# Reading a nanobody's interface with a phage tail protein

The starting design is a nanobody that sits against strands and loops of a phage tail protein from Clostridium tetani, touching it mainly through CDR2.

Target sequence: MVFSNIQGIGEIYKIHGCVTSPDSIVINEGTFQSEPVIKVYGSGDIKLKINDDEVTIKKVDGYVTIDSVLKDCYKDDALKNDDMIGEFPIFKVGENAMSFSENVSKIEVSVNEVWI

Starting nanobody: QVQLVESGGGVVQTGDSLMLSCTVSGHTSSIGEMGWFRQTPRKQREFVAAISVRFPLLIYGNSVKGRFTVSRDNAKNMVYLRMNSLKPEDTAVYFCAVLDSSGDLSTDEEDVDYWGQGTQVTVSS

Structure prediction before any mutation:
């Protein structure tokens, strides 16, 4: 599915998938960095590392969503931005090494590829 | 039925590069994962690399990280393995593999649904 950018710069492809291997590589096949939406399944203080950048979400109970488009961290109707340490994730063009802490069972990723 | 045809194997020297190709044909609409395994005569088949058809996700085996690159062309139903900085221990028969996986990438040979015939790669010192 292809969308024009709201500002008319480039096209956005929303590609959604599930990742259970903690040493996977996510490919941004677009031509510009992407702002993903990532739902993390786990409990406790979870860690998500993308390339050299690490995000910690404290006090997770079952799952949490990290929305890099809106800059919101949340579960259901409750914001968890105050429990977030680090910057909202981005995927650079090409290969992005990804890992997560052992208390994470899986993540769901919307890559949101950008084509300029 | 799914058919896998590998090409690109051969004899090279330590430090050389080589690219393997695999053409996947037949009933390909259910394929979720394409990848590569390798086998030496004395060892179990070793996972090399895999790439998802539907999600831009890939995994490398530990022994090849940083040296090998897996890629795909979904329009042509092809998967590729670019092998750089080859070592004598990379000598093996390389098998193209396809999984009808409905979920995550698998590195387990027992999950493979279709195998190619294999192509020999020999790395001389």
């Amino acid at each position: 599915m292809v969308f024009s950018n709201i500002q008319g710069i480039g096209e956005i492809y929303k590609i959604h998938g599930c990742v259970t291997s903690p040493d996977s590589i996510v490919i941004n096949e677009g031509t510009f960095q992407s702002e993903p939406v990532i739902k993390v399944y786990g409990s406790g203080d979870i860690k998500l590392k993308i390339n050299d950048d690490e995000v910690t979400i404290k006090k997770v109970d079952g799952y949490v969503t990290i929305d890099s488009v809106l800059k919101d961290c949340y579960k259901d109707d409750a914001l968890k931005n105050d429990d977030m340490i680090g910057e909202f994730p981005i995927f650079k063009v090409g290969e992005n090494a990804m890992s997560f802490s052992e208390n994470v069972s899986k993540i769901e990723v919307s890559v949101n590829e950008v084509w300029i | 039925q799914v058919q896998l045809v590998e090409s690109g194997g051969g004899v090279v020297q330590t430090g050389d590069s080589l690219m393997l190709s695999c053409t996947v044909s037949g009933h390909t609409s259910s394929i979720g994962e394409m990848g590569w395994f390798r086998q030496t005569p004395r060892k179990q088949r070793e996972f090399v690399a895999a790439i998802s058809v539907r999600f831009p996700l890939l995994i490398y085996g530990n022994s090849v990280k940083g040296r090998f690159t897996v890629s795909r062309d979904n329009a042509k139903n092809m998967v590729y393995l670019r092998m750089n900085s080859l070592k004598p221990e990379d000598t093996a028969v390389y098998f193209c593999a396809v999984l009808d996986s409905s979920g995550d990438l698998s590195t387990d040979e027992e999950d493979v649904d279709y195998w190619g015939q294999g192509t020999q790669v020999t790395v001389s010192s």

All structures and outcomes here are computed, and none is measured. Numbering runs sequentially along each chain, not by an antibody scheme.

The binder's Phe55 lies on a largely hydrophobic patch, while its Pro56 and Leu58 make backbone hydrogen bonds with target Ile27 and Ile25. Binder Leu57, Ile59 and Tyr60 add packing, framework Arg72 forms a salt bridge with target Glu29, and CDR3 reaches target Thr20 through Asp104.

Each candidate mutates the parent sequence, the best binder so far, and is compared with it.

## 1. Asp104Glu

In CDR3, Asp104 touches and hydrogen-bonds to target Thr20. Is Asp104Glu bad news for binding?

Prediction: No, it is neutral news, and the parent sequence stays. The longer side chain rests against target Cys18 and Thr20 without the hydrogen bond, perhaps an even trade.

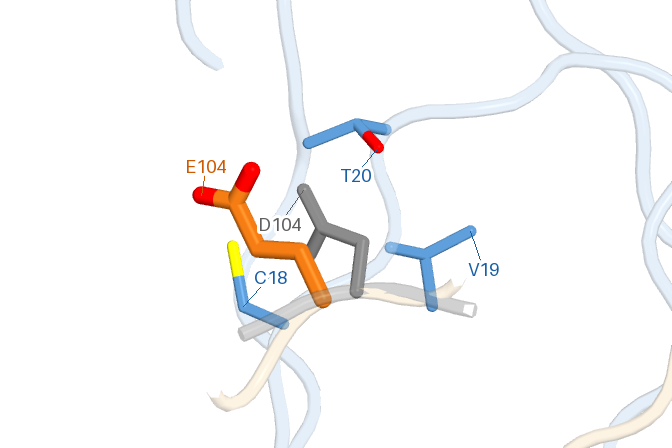
Asp104Glu near target Cys18, Val19 and Thr20, with the old side chain gray, the new one orange and target residues blue. Only one of the repeated predictions is pictured each time, with dashes for its possible hydrogen bonds; the discussion ignores those that don't recur across predictions.

## 2. Leu105Asp

Leu105, also in CDR3, has no lasting contact with the target. Which way does binding move with Leu105Asp?

Prediction: Sharply upward, and this becomes the parent sequence. Asp105 touches target Val19 and Thr20 and hydrogen-bonds with the backbone and side chains of target Thr20 and Ser21. A short carboxylate probably suits this loop's hydroxyl and amide groups.

Elsewhere, binder Phe55 gains target Val19 and Val26, and binder Lys65 pairs with target Asp23. The binder gives up Arg72's salt bridge, Asp104's hydrogen bond and Pro56's contact with target Ile15.

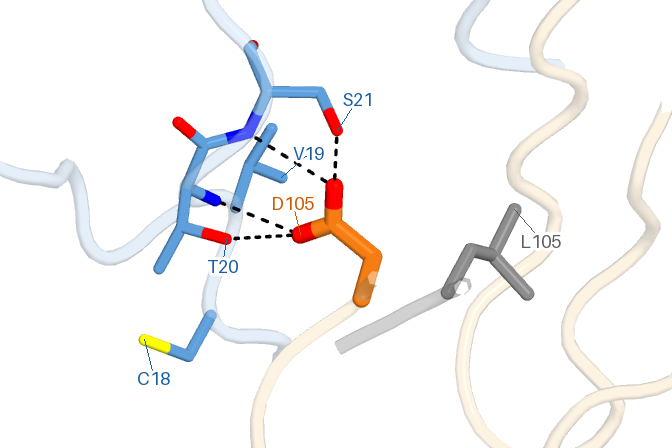
Leu105Asp beside target Cys18, Val19, Thr20 and Ser21.

## 3. Asp104Ser and Asp105Phe

Binder Asp104 leans on target Thr20, and binder Asp105 bonds to the Thr20–Ser21 loop. What would you expect from Asp104Ser with Asp105Phe?

Prediction: Expect much weaker binding, with no reliable placement on the target. Phenylalanine cannot replace the carboxylate's hydrogen bonds, a plausible cause, though serine may share the blame.

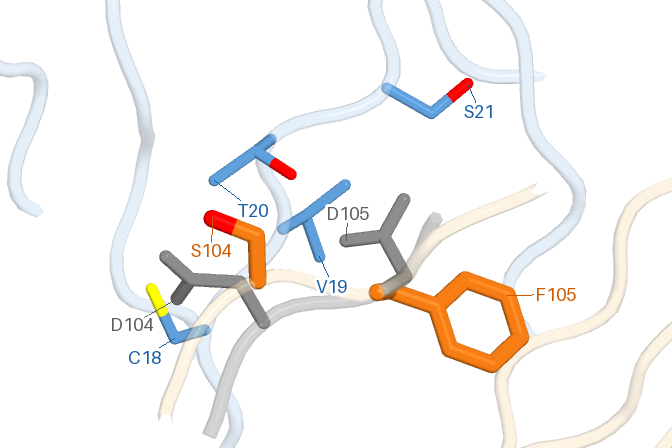
Asp104Ser and Asp105Phe with target Cys18, Val19, Thr20 and Ser21.

## 4. Asp105Val

Asp105Val puts a small, branched hydrocarbon where the binder bonds to target Thr20 and Ser21. Does binding suffer?

Prediction: Yes, it weakens. Val105 keeps no consistent contact, suggesting that compactness cannot substitute for polarity here.

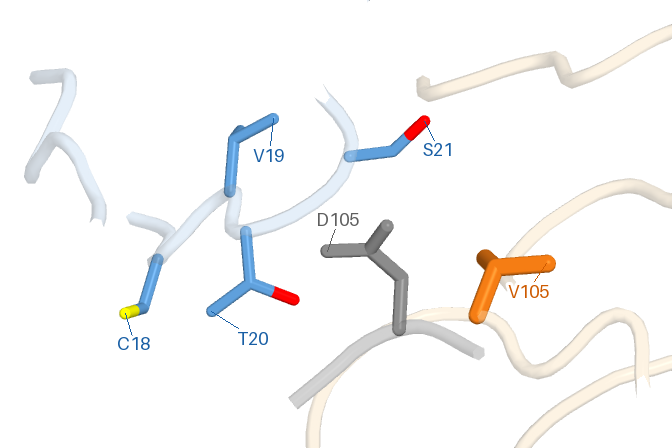
Asp105Val alongside target Cys18, Val19, Thr20 and Ser21.

## 5. Asp104Glu and Glu109Pro

In CDR3, Asp104 rests on target Thr20, while Glu109 has no stable contact. In which direction do Asp104Glu and Glu109Pro take binding?

Prediction: Upward, and both mutations carry forward. Glu104 touches target Cys18 and Thr20 and forms a salt bridge with target Lys106. Pro109 makes no stable contact either, but may stiffen CDR3. Since Asp104Glu alone was neutral in the starting design, neither mutation can claim the gain by itself.

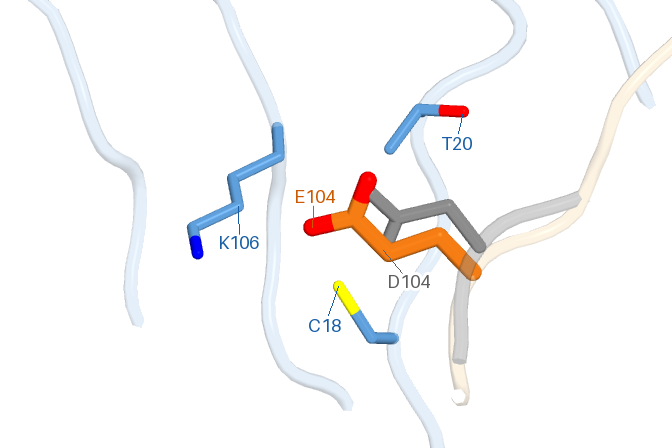
Asp104Glu with target Cys18, Thr20 and Lys106.

## 6. Arg54Tyr

Arg54, in CDR2, only grazes target Ile15. What would you expect from Arg54Tyr?

Prediction: Expect far weaker binding. Tyrosine grazes the same residue, yet binder Glu104 loses target Thr20 and Lys106, and binder Asp105 loses target Val19. The local contacts do not explain these losses in CDR3.

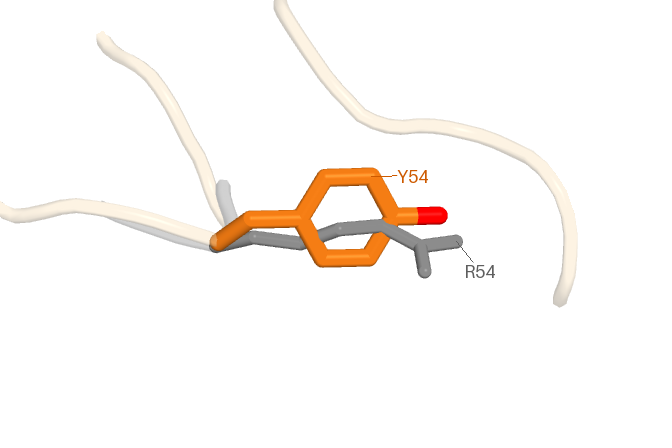
Arg54Tyr, with no target residue near enough to draw.

## 7. Leu57Asn and Leu58Ile

In CDR2, Leu57 lies against target Val19 and Ser24. Leu58 touches target Ile25 and Ile27, bonding backbone to backbone with the former. Is Leu57Asn with Leu58Ile bad news?

Prediction: Yes, binding suffers badly, and the nanobody sits differently. Asn57 hydrogen-bonds to the backbone of target Cys18, while Ile58 has no persistent contact. Added polarity at 57, altered branching at 58, or both may spoil the fit.

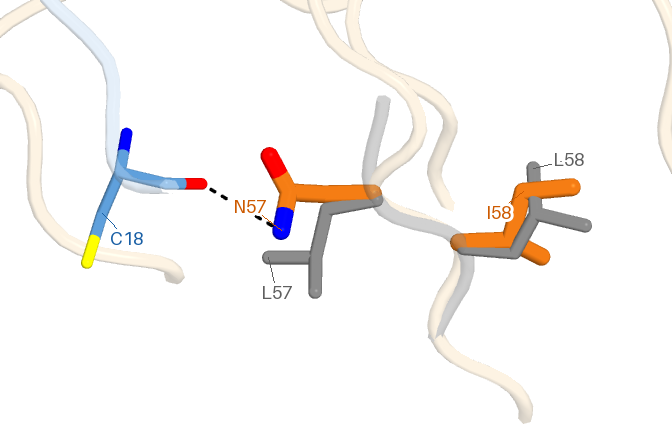
Leu57Asn and Leu58Ile near target Cys18, with the old binder laid onto the new pose.

## 8. Ile59Tyr

In the parent sequence, Ile59 of CDR2 sits against target Ser21. Which way does Ile59Tyr shift binding?

Prediction: Steeply downward, and no dependable pose emerges. The ring may be too bulky beside the target loop that binder Asp105 holds.

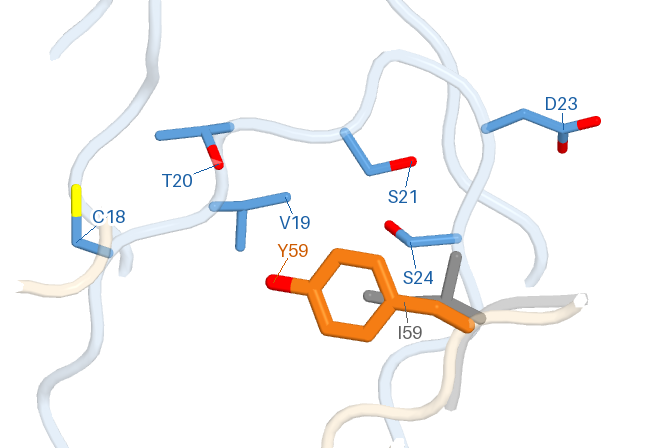
Ile59Tyr with target Cys18 through Ser21, Asp23 and Ser24.

## 9. Leu58Gly and Glu104Gln

Binder Leu58 covers target Ile25 and Ile27, and binder Glu104 pairs with target Lys106. What would you expect from Leu58Gly with Glu104Gln?

Prediction: Expect much weaker binding and an uncertain placement. Glycine removes a hydrophobic side chain and glutamine removes a charge, so either could be responsible.

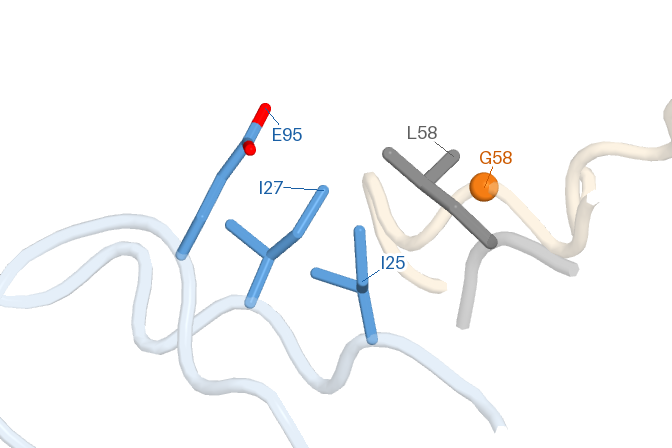
Leu58Gly near target Ile25, Ile27 and Glu95, with the variant laid onto the earlier design's pose.

## 10. Leu99Arg

Leu99, in CDR3, makes no sustained contact with the target. Does Leu99Arg hurt binding?

Prediction: No, binding rises, giving a new parent sequence. Arg99 makes no sustained contact either, and the salt bridge between binder Lys65 and target Asp23 disappears. The contacts leave this gain unexplained.

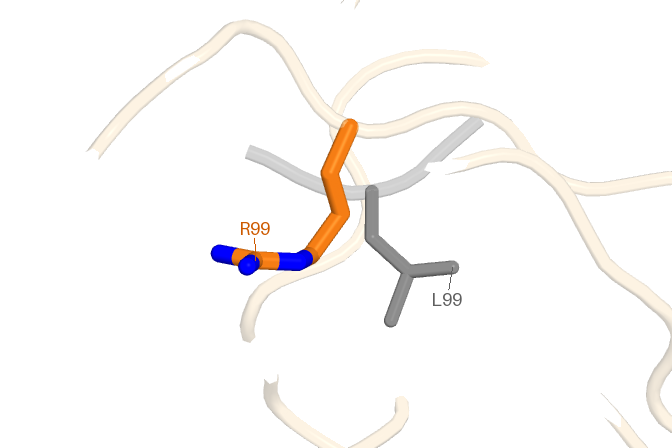
Leu99Arg, with no target residue within drawing range.

## 11. Asp105Met

Binder Asp105 still hydrogen-bonds to target Thr20 and Ser21. Where does binding go with Asp105Met?

Prediction: Far downward, with no trustworthy pose. Methionine is flexible but largely nonpolar, so it probably leaves the loop's hydrogen bond donors without a good partner.

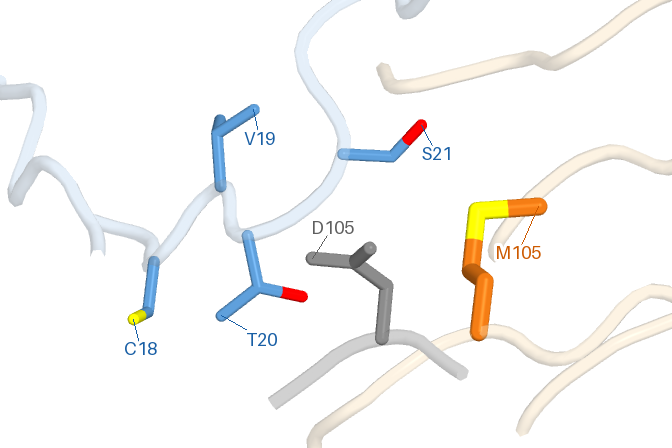
Asp105Met facing target Cys18, Val19, Thr20 and Ser21.

## 12. Pro56Ala

Pro56, in CDR2, touches target Ile27 and shares a backbone hydrogen bond with it. What would you expect from Pro56Ala?

Prediction: Expect far weaker binding, without a well-defined complex. Alanine could make the same backbone bond, so proline's ring likely matters for packing or for holding CDR2 in shape.

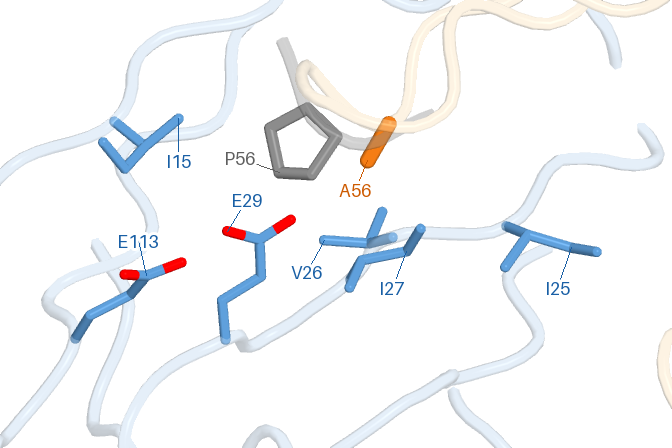
Pro56Ala among target Ile15, Ile25, Val26, Ile27, Glu29 and Glu113.

## 13. Asp105Leu

Asp105Leu restores the binder's original residue in place of the carboxylate bonded to target Thr20 and Ser21. With the other mutations present, is that bad news?

Prediction: Yes, binding drops steeply. Leu105 merely brushes target Thr20. Binder Phe55 also loses target Val19 and Val26, and binder Leu57 loses target Ser24, suggesting that the aspartate helps seat CDR2 too.

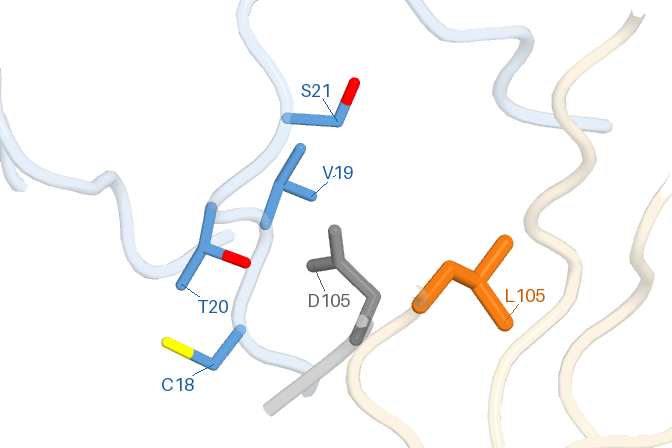
Asp105Leu next to target Cys18, Val19, Thr20 and Ser21.

## 14. Phe55His

Phe55, in CDR2, nestles among target Ile15, His16, Gly17, Val19, Val26, Val109 and Val111. Which direction does binding take with Phe55His?

Prediction: Sharply downward, and the placement becomes unreliable. Histidine's smaller, polar ring is probably a poor match for this valine-rich patch.

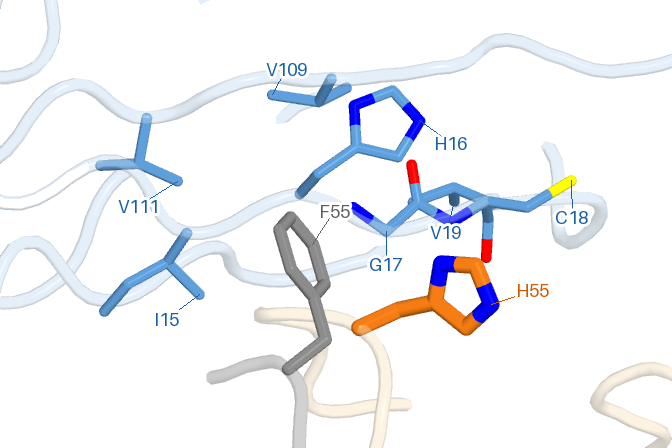
Phe55His with target Ile15 through Val19, Val109 and Val111, the variant laid onto the earlier design's pose.

## 15. Phe55Tyr and Leu58Ile

Binder Phe55 occupies that patch, while binder Leu58 lies on target Ile25 and Ile27. What would you expect from Phe55Tyr with Leu58Ile?

Prediction: Expect much weaker binding, with no convincing pose. A hydroxyl may be unwelcome in the patch, and isoleucine may fit the strand poorly, but neither mutation is tried alone.

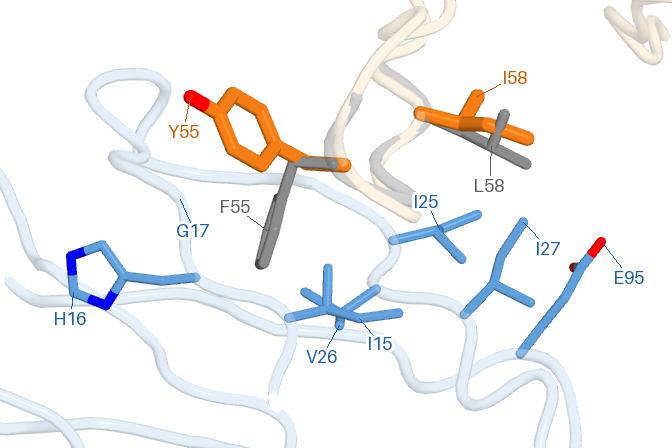
Phe55Tyr and Leu58Ile near target Ile15 through Gly17, Ile25 through Ile27 and Glu95, with the variant laid onto the earlier design's pose.

## 16. Thr107Ser

Thr107, in CDR3, makes only glancing contact with target Ser21. Is Thr107Ser bad news for binding?

Prediction: Yes, binding suffers greatly. Ser107 holds no regular contact. Binder Glu104 loses its packing on target Thr20 and its salt bridge with target Lys106, and takes over a backbone hydrogen bond to Thr20 from binder Asp105. Threonine's methyl group may help keep CDR3 aligned.

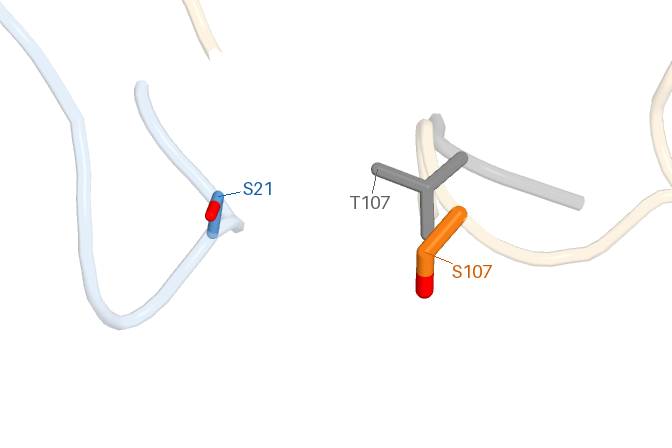
Thr107Ser beside target Ser21.

## What this target wants

The best design is candidate 10, carrying Leu99Arg, Asp104Glu, Leu105Asp and Glu109Pro. It is predicted to bind far better than the start, and its interface is modelled with confidence.

Final nanobody: QVQLVESGGGVVQTGDSLMLSCTVSGHTSSIGEMGWFRQTPRKQREFVAAISVRFPLLIYGNSVKGRFTVSRDNAKNMVYLRMNSLKPEDTAVYFCAVRDSSGEDSTDPEDVDYWGQGTQVTVSS

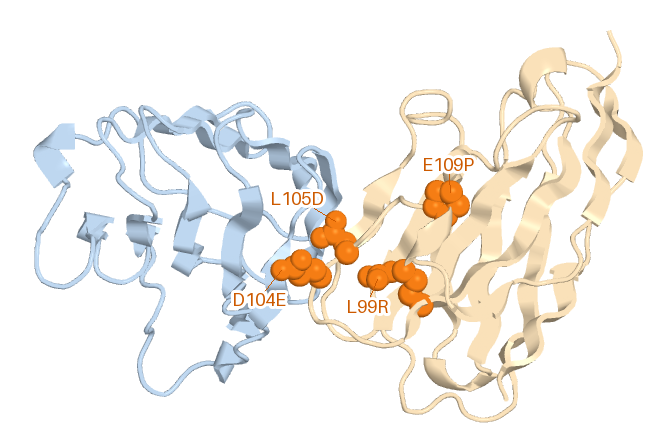
The final complex, with the target pale blue, the binder pale orange and side chains that differ from the start as orange spheres.

The predictions favor a hydrophobic CDR2: Phe55 in the valine-rich patch, Pro56 and Leu58 bonded to the backbone of the target's Ile25–Ile27 strand, and Leu57, Ile59 and framework Tyr60 packed alongside. The evidence for the two leucines comes only from paired mutations.

In CDR3 they favor acidic side chains, above all Asp105 at the target's Thr20–Ser21 loop, with Glu104 reaching target Lys106. They also support keeping binder Arg54, Arg99 and Thr107, despite little or no direct contact, and Pro109 together with Glu104.

On the binder, they argue against nonpolar residues at 105, a polar ring at 55, loss of the proline at 56 and a bulky ring at 59.